Researcher: The target is an archaeal plasmid stabilization system protein, and the binder is an antibody Fv, numbered sequentially along each chain.

Target: MTSFQVVVSESVRSLLADVDDKTERIIKDNLSKLESPYPGRGAGDKERLPVDGNEKYRLHIGRTWTAFYEIEDDENLVRVLEVLPIDEAHKRYGF

Starting design: VH: QVQLVQSGAEVKKPGSSVKVSCKASGYTFTSYNIEWVRQAPGQGLEWMGIIIPRSDGTDYNQRFKGRVTITADESTSTAYMELSSLRSEDTAVYYCARMYLLLFFYLDLWGQGTLVTVSS VL: DIVMTQTPLSLSVTPGQPASISCRSSQSVLLGDDDNELHWYLQKPGQSPQLLIYEGSNRASGVPDRFSGSGSGTDFTLKISRVEAEDVGVYYCMQSLHILLTFGQGTKLEIK

Modelled complex:
């Protein structure tokens, strides 16, 4: 089973520095699930987004947080572009 | 005091609609989501949907097939649940409850409940 | 949908005796490594549900220490060390891992 390296954007690093310790731990714990980044079996917390070019994905982290990521399959790499609270995700992506 | 106060009981005919209000007081309305849960007589609890007052984002239990519309008015700190095309099996007590937006994913405050009776 | 199954559905207890209620989920309700999104509510006769235990084992404010919760993942237990008359009602477990909240069927507690 291929394990992917998970890297985060500057915005995600800034968020993790700004949230409380419990929130940081929960986000980090759940981002580690992206070492197996494709949607499929399991909790159903990962899903593919409609895209106009590149494949984009989201990971639900509880009821409140959503991580948006891309998979670079050739390099076994996942780039986490944003982690947003539900109200920001709704405004930005319309869900 | 921190509370959710719902509108009064209603008696409705099949095929009509009902709109239940839920007024929040004593806390910052936009810091919490409002969730709707119903309980048929002698039965358990069934989640109906959620509204995020800050963004008006909603999500619904699909078993209601688009018969439920949840709204909020931030200026009055009031949420509403409207259930259309009423059937006799919609006879239930309808509750609103709150859940903190970012953390603490449990319903820590409940309204008193609104009995909706659907009879011909 | 995460299905929550409670046992027993009914419980009759002599005052002062312990009670135990089981809740099992059809899949893990663990958020990350440590946070169980499993909560217990009591609905006293004629009242709204009220929070008793959150995140598996934490007592809500004002809840007596005779109530305790335990378990993780899929298997959870609510215990009352010594049942009192005021404990009468229906107990529900609820999961909040997913946006669709689901409740157990309820356990009715009565005093003999």
């Amino acid at each position: 089973m291929t394990s992917f390296q998970v890297v985060v954007s500057e915005s995600v690093r800034s968020l993790l520095a700004d949230v409380d310790d419990k929130t940081e731990r929960i986000i980090k714990d759940n981002l580690s699930k992206l070492e197996s980044p494709y949607p499929g079996r399991g909790a159903g917390d990962k899903e593919r987004l409609p895209v106009d070019g590149n494949e984009k994905y989201r990971l639900h982290i509880g009821r409140t947080w959503t991580a948006f990521y891309e998979i670079e399959d050739d390099e076994n790499l996942v780039r986490v572009l944003e982690v947003l609270p539900i109200d920001e995700a709704h405004k930005r992506y319309g869900f | 005091q921190v509370q959710l106060v719902q509108s009064g009981a209603e008696v409705k005919k099949p095929g009509s609609s009902v709109k239940v209000s839920c007024k929040a007081s004593g806390y910052t309305f936009t810091s919490y989501n409002i969730e709707w849960v119903r309980q048929a007589p002698g039965q358990g609890l069934e989640w109906m949907g959620i509204i995020i007052p800050r963004s008006d984002g909603t999500d619904y239990n699909q078993r209601f097939k688009g018969r439920v519309t949840i709204t909020a008015d931030e200026s009055t700190s009031t949420a509403y649940m409207e259930l259309s095309s009423l059937r006799s099996e919609d006879t239930a007590v309808y509750y609103c409850a709150r859940m903190y937006l970012l953390l603490f994913f449990y319903l820590d405050l409940w309204g008193q409940g609104t009995l909706v009776t659907v009879s011909s | 949908d995460i299905v929550m199954t409670q046992t027993p559905l009914s419980l009759s207890v002599t005052p002062g005796q312990p009670a135990s209620i089981s809740c099992r989920s059809s899949q893990s309700v663990l958020l990350g490594d440590d946070d169980n999104e499993l909560h217990w509510y009591l609905q006293k006769p004629g009242q709204s549900p009220q929070l008793l235990i959150y995140e598996g084992s934490n007592r809500a404010s004002g809840v007596p220490d005779r109530f305790s919760g335990s378990g993780s993942g899929t298997d959870f237990t609510l215990k009352i060390s010594r049942v009192e008359a005021e404990d009468v009602g229906v107990y529900y477990c609820m999961q909040s891992l997913h946006i669709l909240l689901t409740f157990g069927q309820g356990t009715k507690l009565e005093i003999k």

What does the site look like?

Modeller: It spans the target's helix carrying K22, T23, I26 and D29, its loop around R63, and its helix carrying I86, D87 and H90. All structures here are computer-generated, and the binding effects are predicted from them rather than measured.

Researcher: With the starting design as the reference, what does light-chain I99P do in CDR-L3?

Modeller: It ranks lower. The isoleucine rests against target R63 and makes a backbone hydrogen bond with it. Proline restricts the backbone and lacks an amide hydrogen, which could disturb that arrangement, but the mutant has no reliable pose to check.

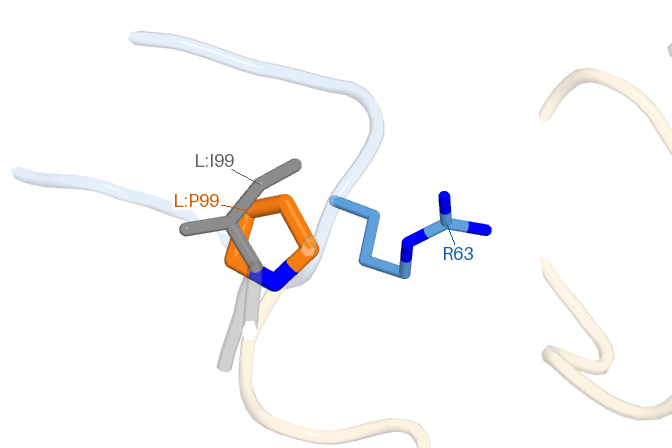
Light-chain I99P beside target R63, with the old side chain gray, the new one orange and the target blue. Throughout, dashed lines are the polar contacts of just the one model drawn; a bond that most other predictions lack is treated as absent in the text.

Researcher: And light-chain L31N, in CDR-L1?

Modeller: It is predicted to bind more weakly. Leucine lies against target I26 and G62, and polar asparagine probably suits that nonpolar contact less well, though its placement is uncertain.

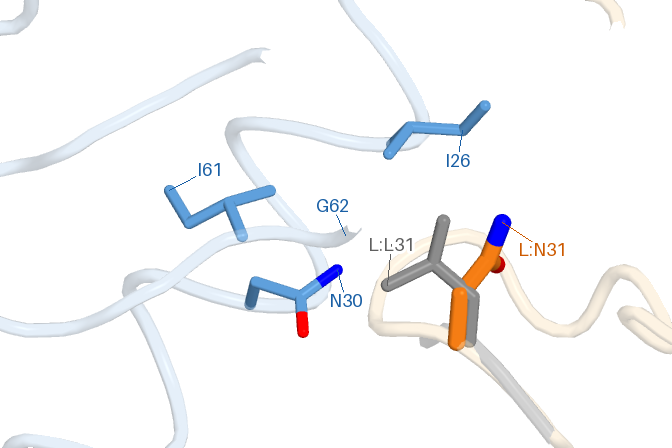
Light-chain L31N, overlaid on the reference pose, with target I26, N30, I61 and G62.

Researcher: What about heavy-chain E35Y, in CDR-H1?

Modeller: This mutant underperforms in silico. Glutamate forms a salt bridge with target R63, which neutral tyrosine cannot replace. That is a plausible cause, although no dependable complex emerges.

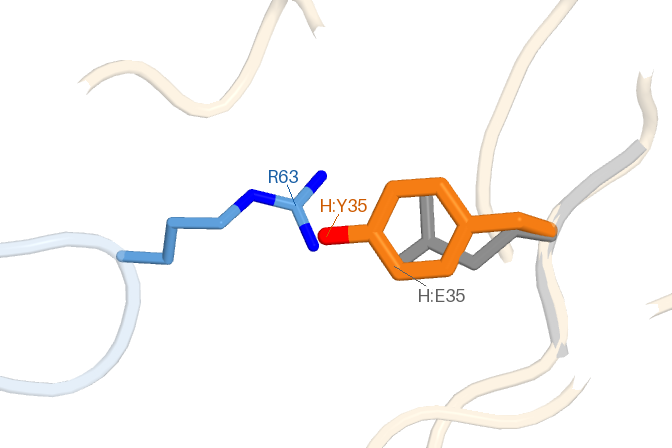
Heavy-chain E35Y, overlaid on the reference pose, with target R63.

Researcher: How does heavy-chain L102Y fare in CDR-H3?

Modeller: It is less likely to bind, by the model. Leucine makes a backbone hydrogen bond with target T64, which tyrosine could in principle keep. With the mutant's pose unresolved, the contacts don't explain the result.

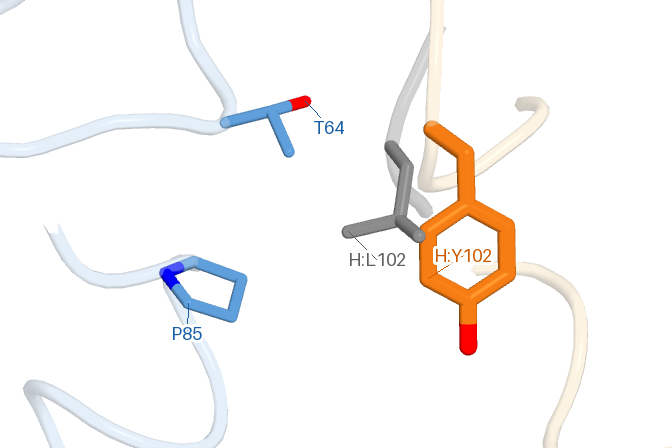
Heavy-chain L102Y, overlaid on the reference pose, with target T64 and P85.

Researcher: And heavy-chain S55N, in CDR-H2?

Modeller: It is predicted to bind worse. Serine only grazes target D87, H90 and K91. The larger asparagine may fit awkwardly, but the model cannot place this mutant reliably.

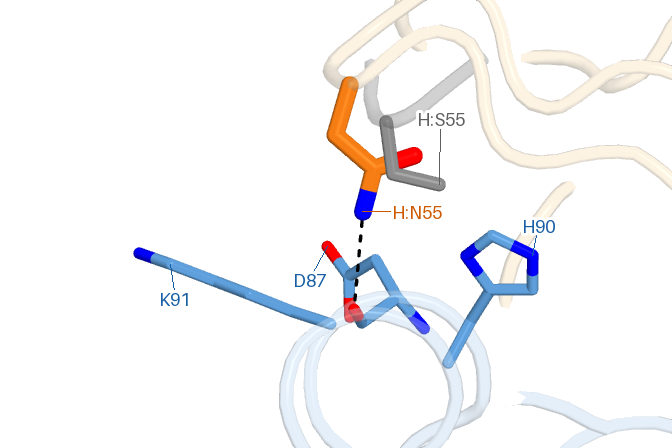
Heavy-chain S55N with target D87, H90 and K91.

Researcher: What happens with heavy-chain L103N + light-chain I99M?

Modeller: The pair ranks higher and becomes the reference. In CDR-H3, asparagine replaces leucine's packing against target T23 with a hydrogen bond, a sensible match for a polar threonine. Methionine keeps isoleucine's packing and backbone bond with target R63, while heavy-chain L102 loses its backbone bond to target T64. Neither mutation can be credited alone.

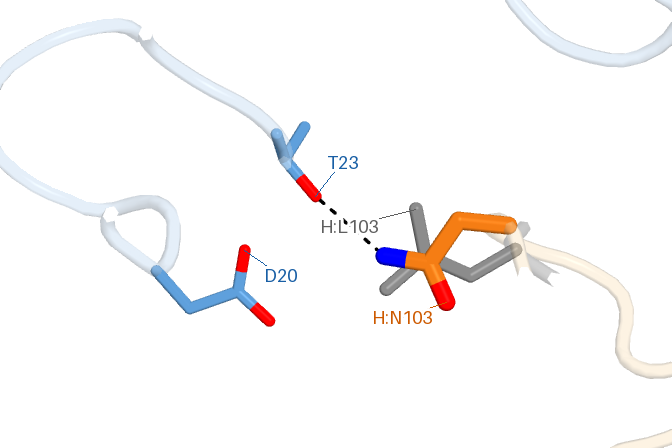
Heavy-chain L103N with target D20 and T23.

Researcher: What about the neighbouring heavy-chain F104D?

Modeller: It is predicted to bind more tightly and is carried forward. Phenylalanine leans against target K22, whereas aspartate forms a salt bridge with it, so charge pairing probably helps. Heavy-chain N103 also gains a hydrogen bond to target D20 and packing against K22, and heavy-chain L102 settles against target W65. Light-chain D33 loses its backbone bond to target D29, and light-chain D35 its contact with target I26.

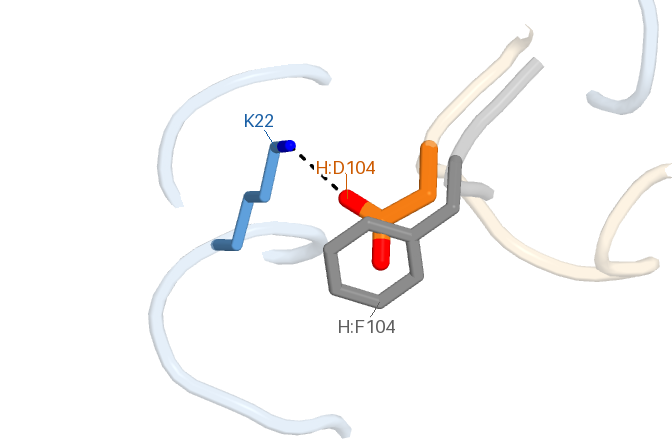
Heavy-chain F104D with target K22.

Researcher: And light-chain L31E + S96T?

Modeller: That mutant ranks far lower. In the reference, the leucine contacts target I26, N30 and G62, while the CDR-L3 serine hardly reaches target R63. Glutamate would bring charge to a partly nonpolar patch near target D29, a possible cause, but the pose is uncertain and the mutations' effects are not separated.

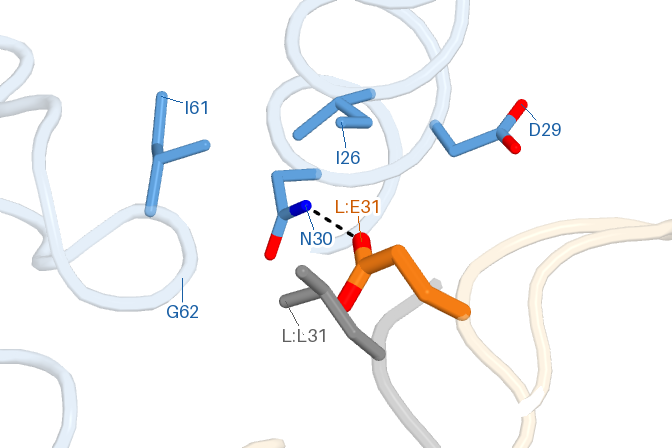
Light-chain L31E with target I26, D29, N30, I61 and G62.

Researcher: How about heavy-chain L101D + light-chain S96T?

Modeller: Together they underperform in silico. The CDR-H3 leucine has a backbone hydrogen bond to target T64, while aspartate finds no stable partner. Heavy-chain M99 loses its packing against target R63, and heavy-chain L102 its packing and backbone bond with target W65. Threonine, like serine, only brushes target R63, so a disturbed CDR-H3 seems the likelier explanation.

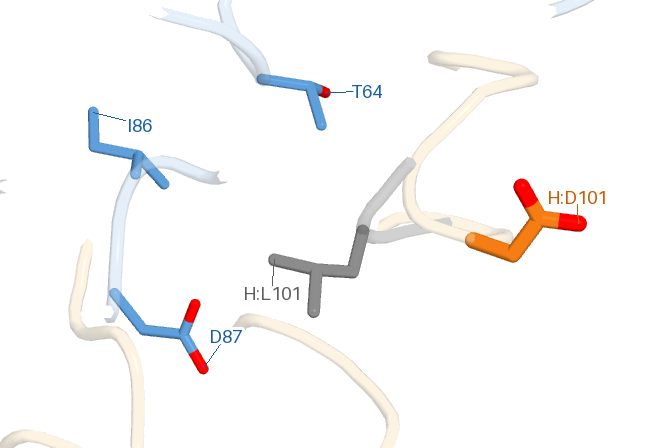
Heavy-chain L101D with target T64, I86 and D87.

Researcher: What does heavy-chain I52Y + S55M do in CDR-H2?

Modeller: It is predicted to bind worse. Tyrosine meets target I86 and D87 as isoleucine does, and methionine meets target D87 as serine now does. The added bulk finds no new partners, and the contacts leave the drop unexplained.

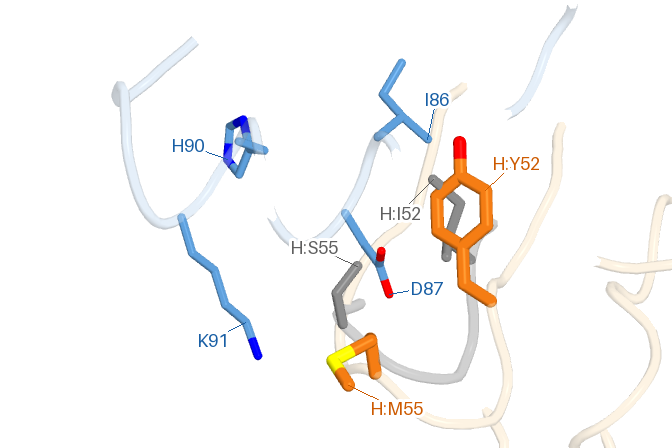
Heavy-chain I52Y + S55M with target I86, D87, H90 and K91.

Researcher: And heavy-chain R54Y + light-chain L31N?

Modeller: This pair is predicted to bind far more weakly. It removes the CDR-H2 arginine's salt bridge with target D87, along with the leucine against target I26, N30 and G62. No trustworthy pose emerges. Light-chain L31N is unfavorable alone in the starting design, and losing the bridge may compound that.

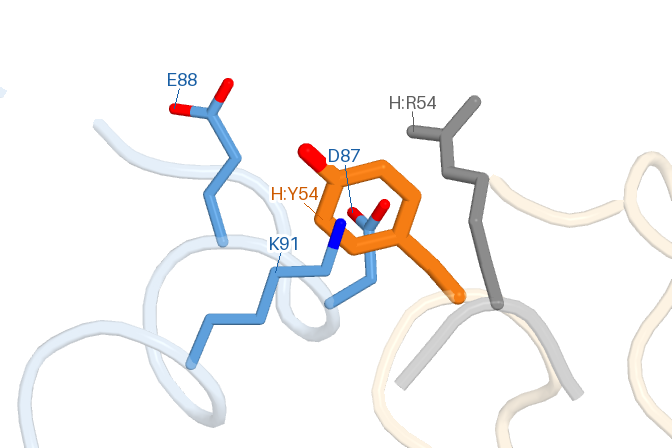
Heavy-chain R54Y, overlaid on the reference pose, with target D87, E88 and K91.

Researcher: What about heavy-chain G57E + F105I?

Modeller: It ranks lower. In CDR-H2, glutamate packs and hydrogen-bonds with target H90, which glycine scarcely reaches. In CDR-H3, however, phenylalanine spans target G62, R63 and T64, and isoleucine retains only R63. Among other shifts, heavy-chain L101 loses its backbone bond to target T64. The losses along this loop may outweigh the gain.

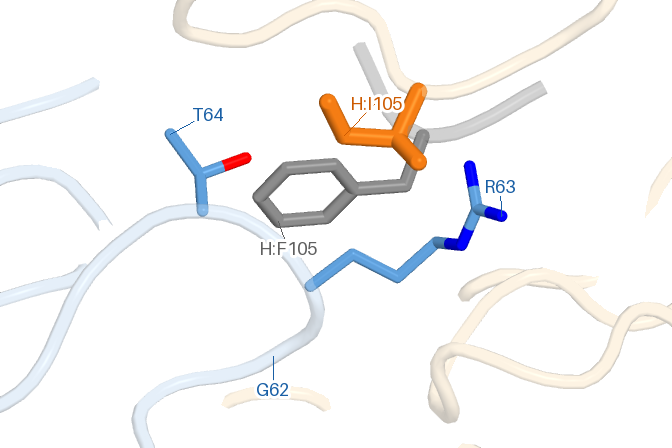
Heavy-chain F105I with target G62, R63 and T64.

Researcher: How does light-chain D33Y fare in CDR-L1?

Modeller: It ranks about the same, so the reference stays. Tyrosine removes a negative charge near target D29, packs against that residue and hydrogen-bonds to target S32. Heavy-chain I52 meanwhile loses contact with target I86. The seemingly better local chemistry brings no clear predicted benefit.

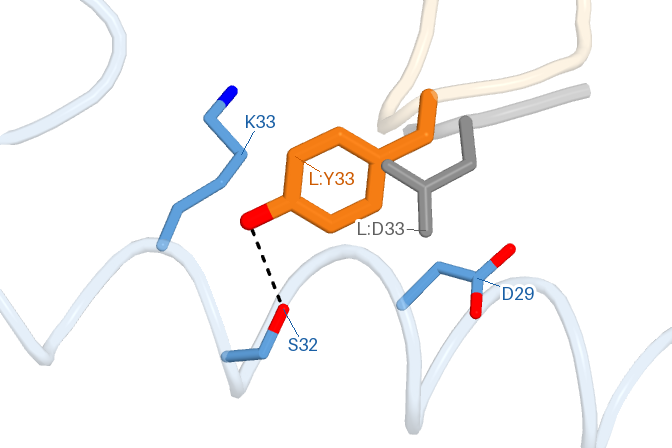
Light-chain D33Y with target D29, S32 and K33.

Researcher: And heavy-chain G57F?

Modeller: It outperforms the reference in silico and takes its place. Where glycine only skims target H90, phenylalanine nestles against target I86, D87, H90 and F95. Covering this largely hydrophobic and aromatic patch probably explains the gain. Heavy-chain S55 adds a hydrogen bond to target D87, although heavy-chain I52 and F105 lose contact with target I86 and G62, respectively.

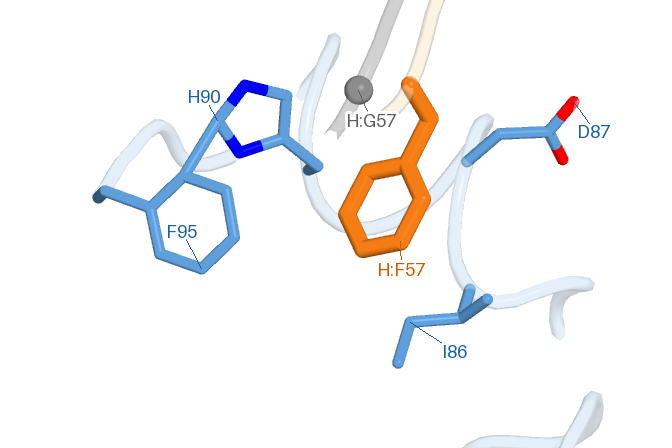
Heavy-chain G57F with target I86, D87, H90 and F95.

Researcher: What happens with heavy-chain S55H + L101Y?

Modeller: The mutant is less likely to bind, by the model. Histidine keeps serine's contacts with target D87 and reaches E88 and K91. Tyrosine keeps the backbone bond to target T64, adding packing against P85 and D87 and a hydrogen bond to D87. Yet heavy-chain R54 loses its salt bridge to target D87, suggesting that the newcomers crowd out a more valuable interaction.

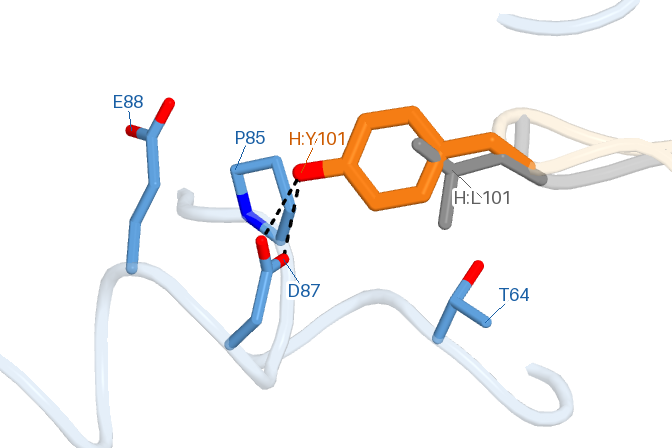
Heavy-chain L101Y with target T64, P85, D87 and E88.

Researcher: And heavy-chain N103Y + F105I?

Modeller: It is predicted to bind more weakly. Tyrosine keeps the hydrogen bond to target D20 and packs there, but gives up asparagine's contacts with target T23 and K22. Isoleucine touches target R63 as well as T64, while light-chain M99 loses its packing against that arginine. Heavy-chain L101's backbone bond to target T64 disappears in both mutants containing F105I, hinting that the ring supports it, though neither isolates that mutation.

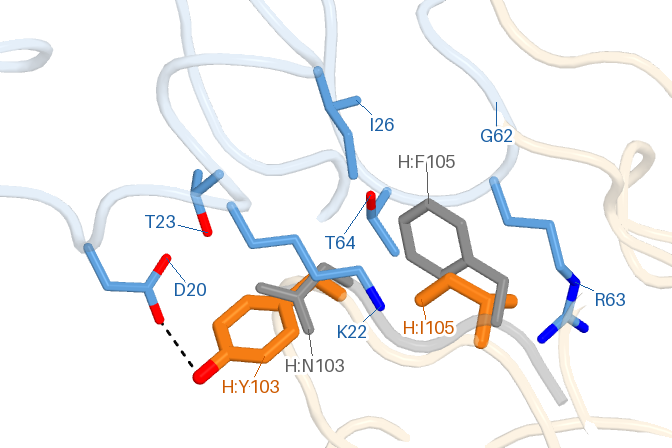
Heavy-chain N103Y + F105I with target D20, K22, T23, I26, G62, R63 and T64.

Researcher: Which design is best overall?

Modeller: The one carrying heavy-chain G57F + L103N + F104D and light-chain I99M. It ranks far higher than the start, and its interface is predicted with confidence.

Final design: VH: QVQLVQSGAEVKKPGSSVKVSCKASGYTFTSYNIEWVRQAPGQGLEWMGIIIPRSDFTDYNQRFKGRVTITADESTSTAYMELSSLRSEDTAVYYCARMYLLNDFYLDLWGQGTLVTVSS VL: DIVMTQTPLSLSVTPGQPASISCRSSQSVLLGDDDNELHWYLQKPGQSPQLLIYEGSNRASGVPDRFSGSGSGTDFTLKISRVEAEDVGVYYCMQSLHMLLTFGQGTKLEIK

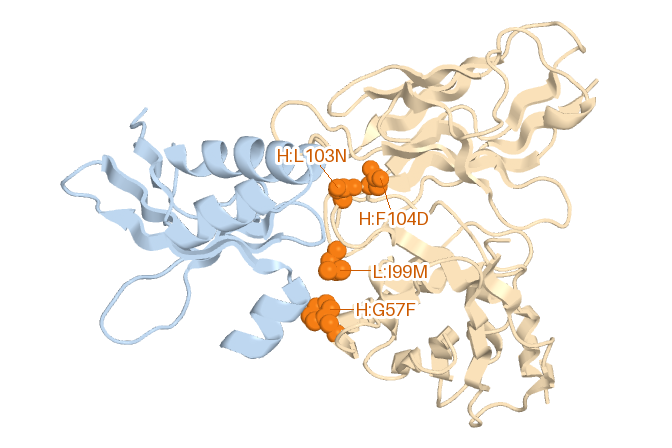
The final complex, with the target pale blue, the binder pale orange and side chains that differ from the start as orange spheres.

Researcher: What does this target want from a binder?

Modeller: The predictions favor an aromatic ring at heavy-chain 57 against target I86, H90 and F95, and an acid at heavy-chain 104 facing target K22. A compact hydrogen-bonding residue at heavy-chain 103 appears to suit target D20 and T23, though its benefit is seen only alongside light-chain M99.

They also favor keeping the salt bridges from heavy-chain E35 to target R63 and heavy-chain R54 to target D87, hydrophobic light-chain L31 against target I26, and heavy-chain L101, L102 and F105 along target T64 and W65. They argue against proline at light-chain 99, polar residues at light-chain 31 and probably larger side chains at heavy-chain 55, and against adding contacts at the expense of existing salt bridges.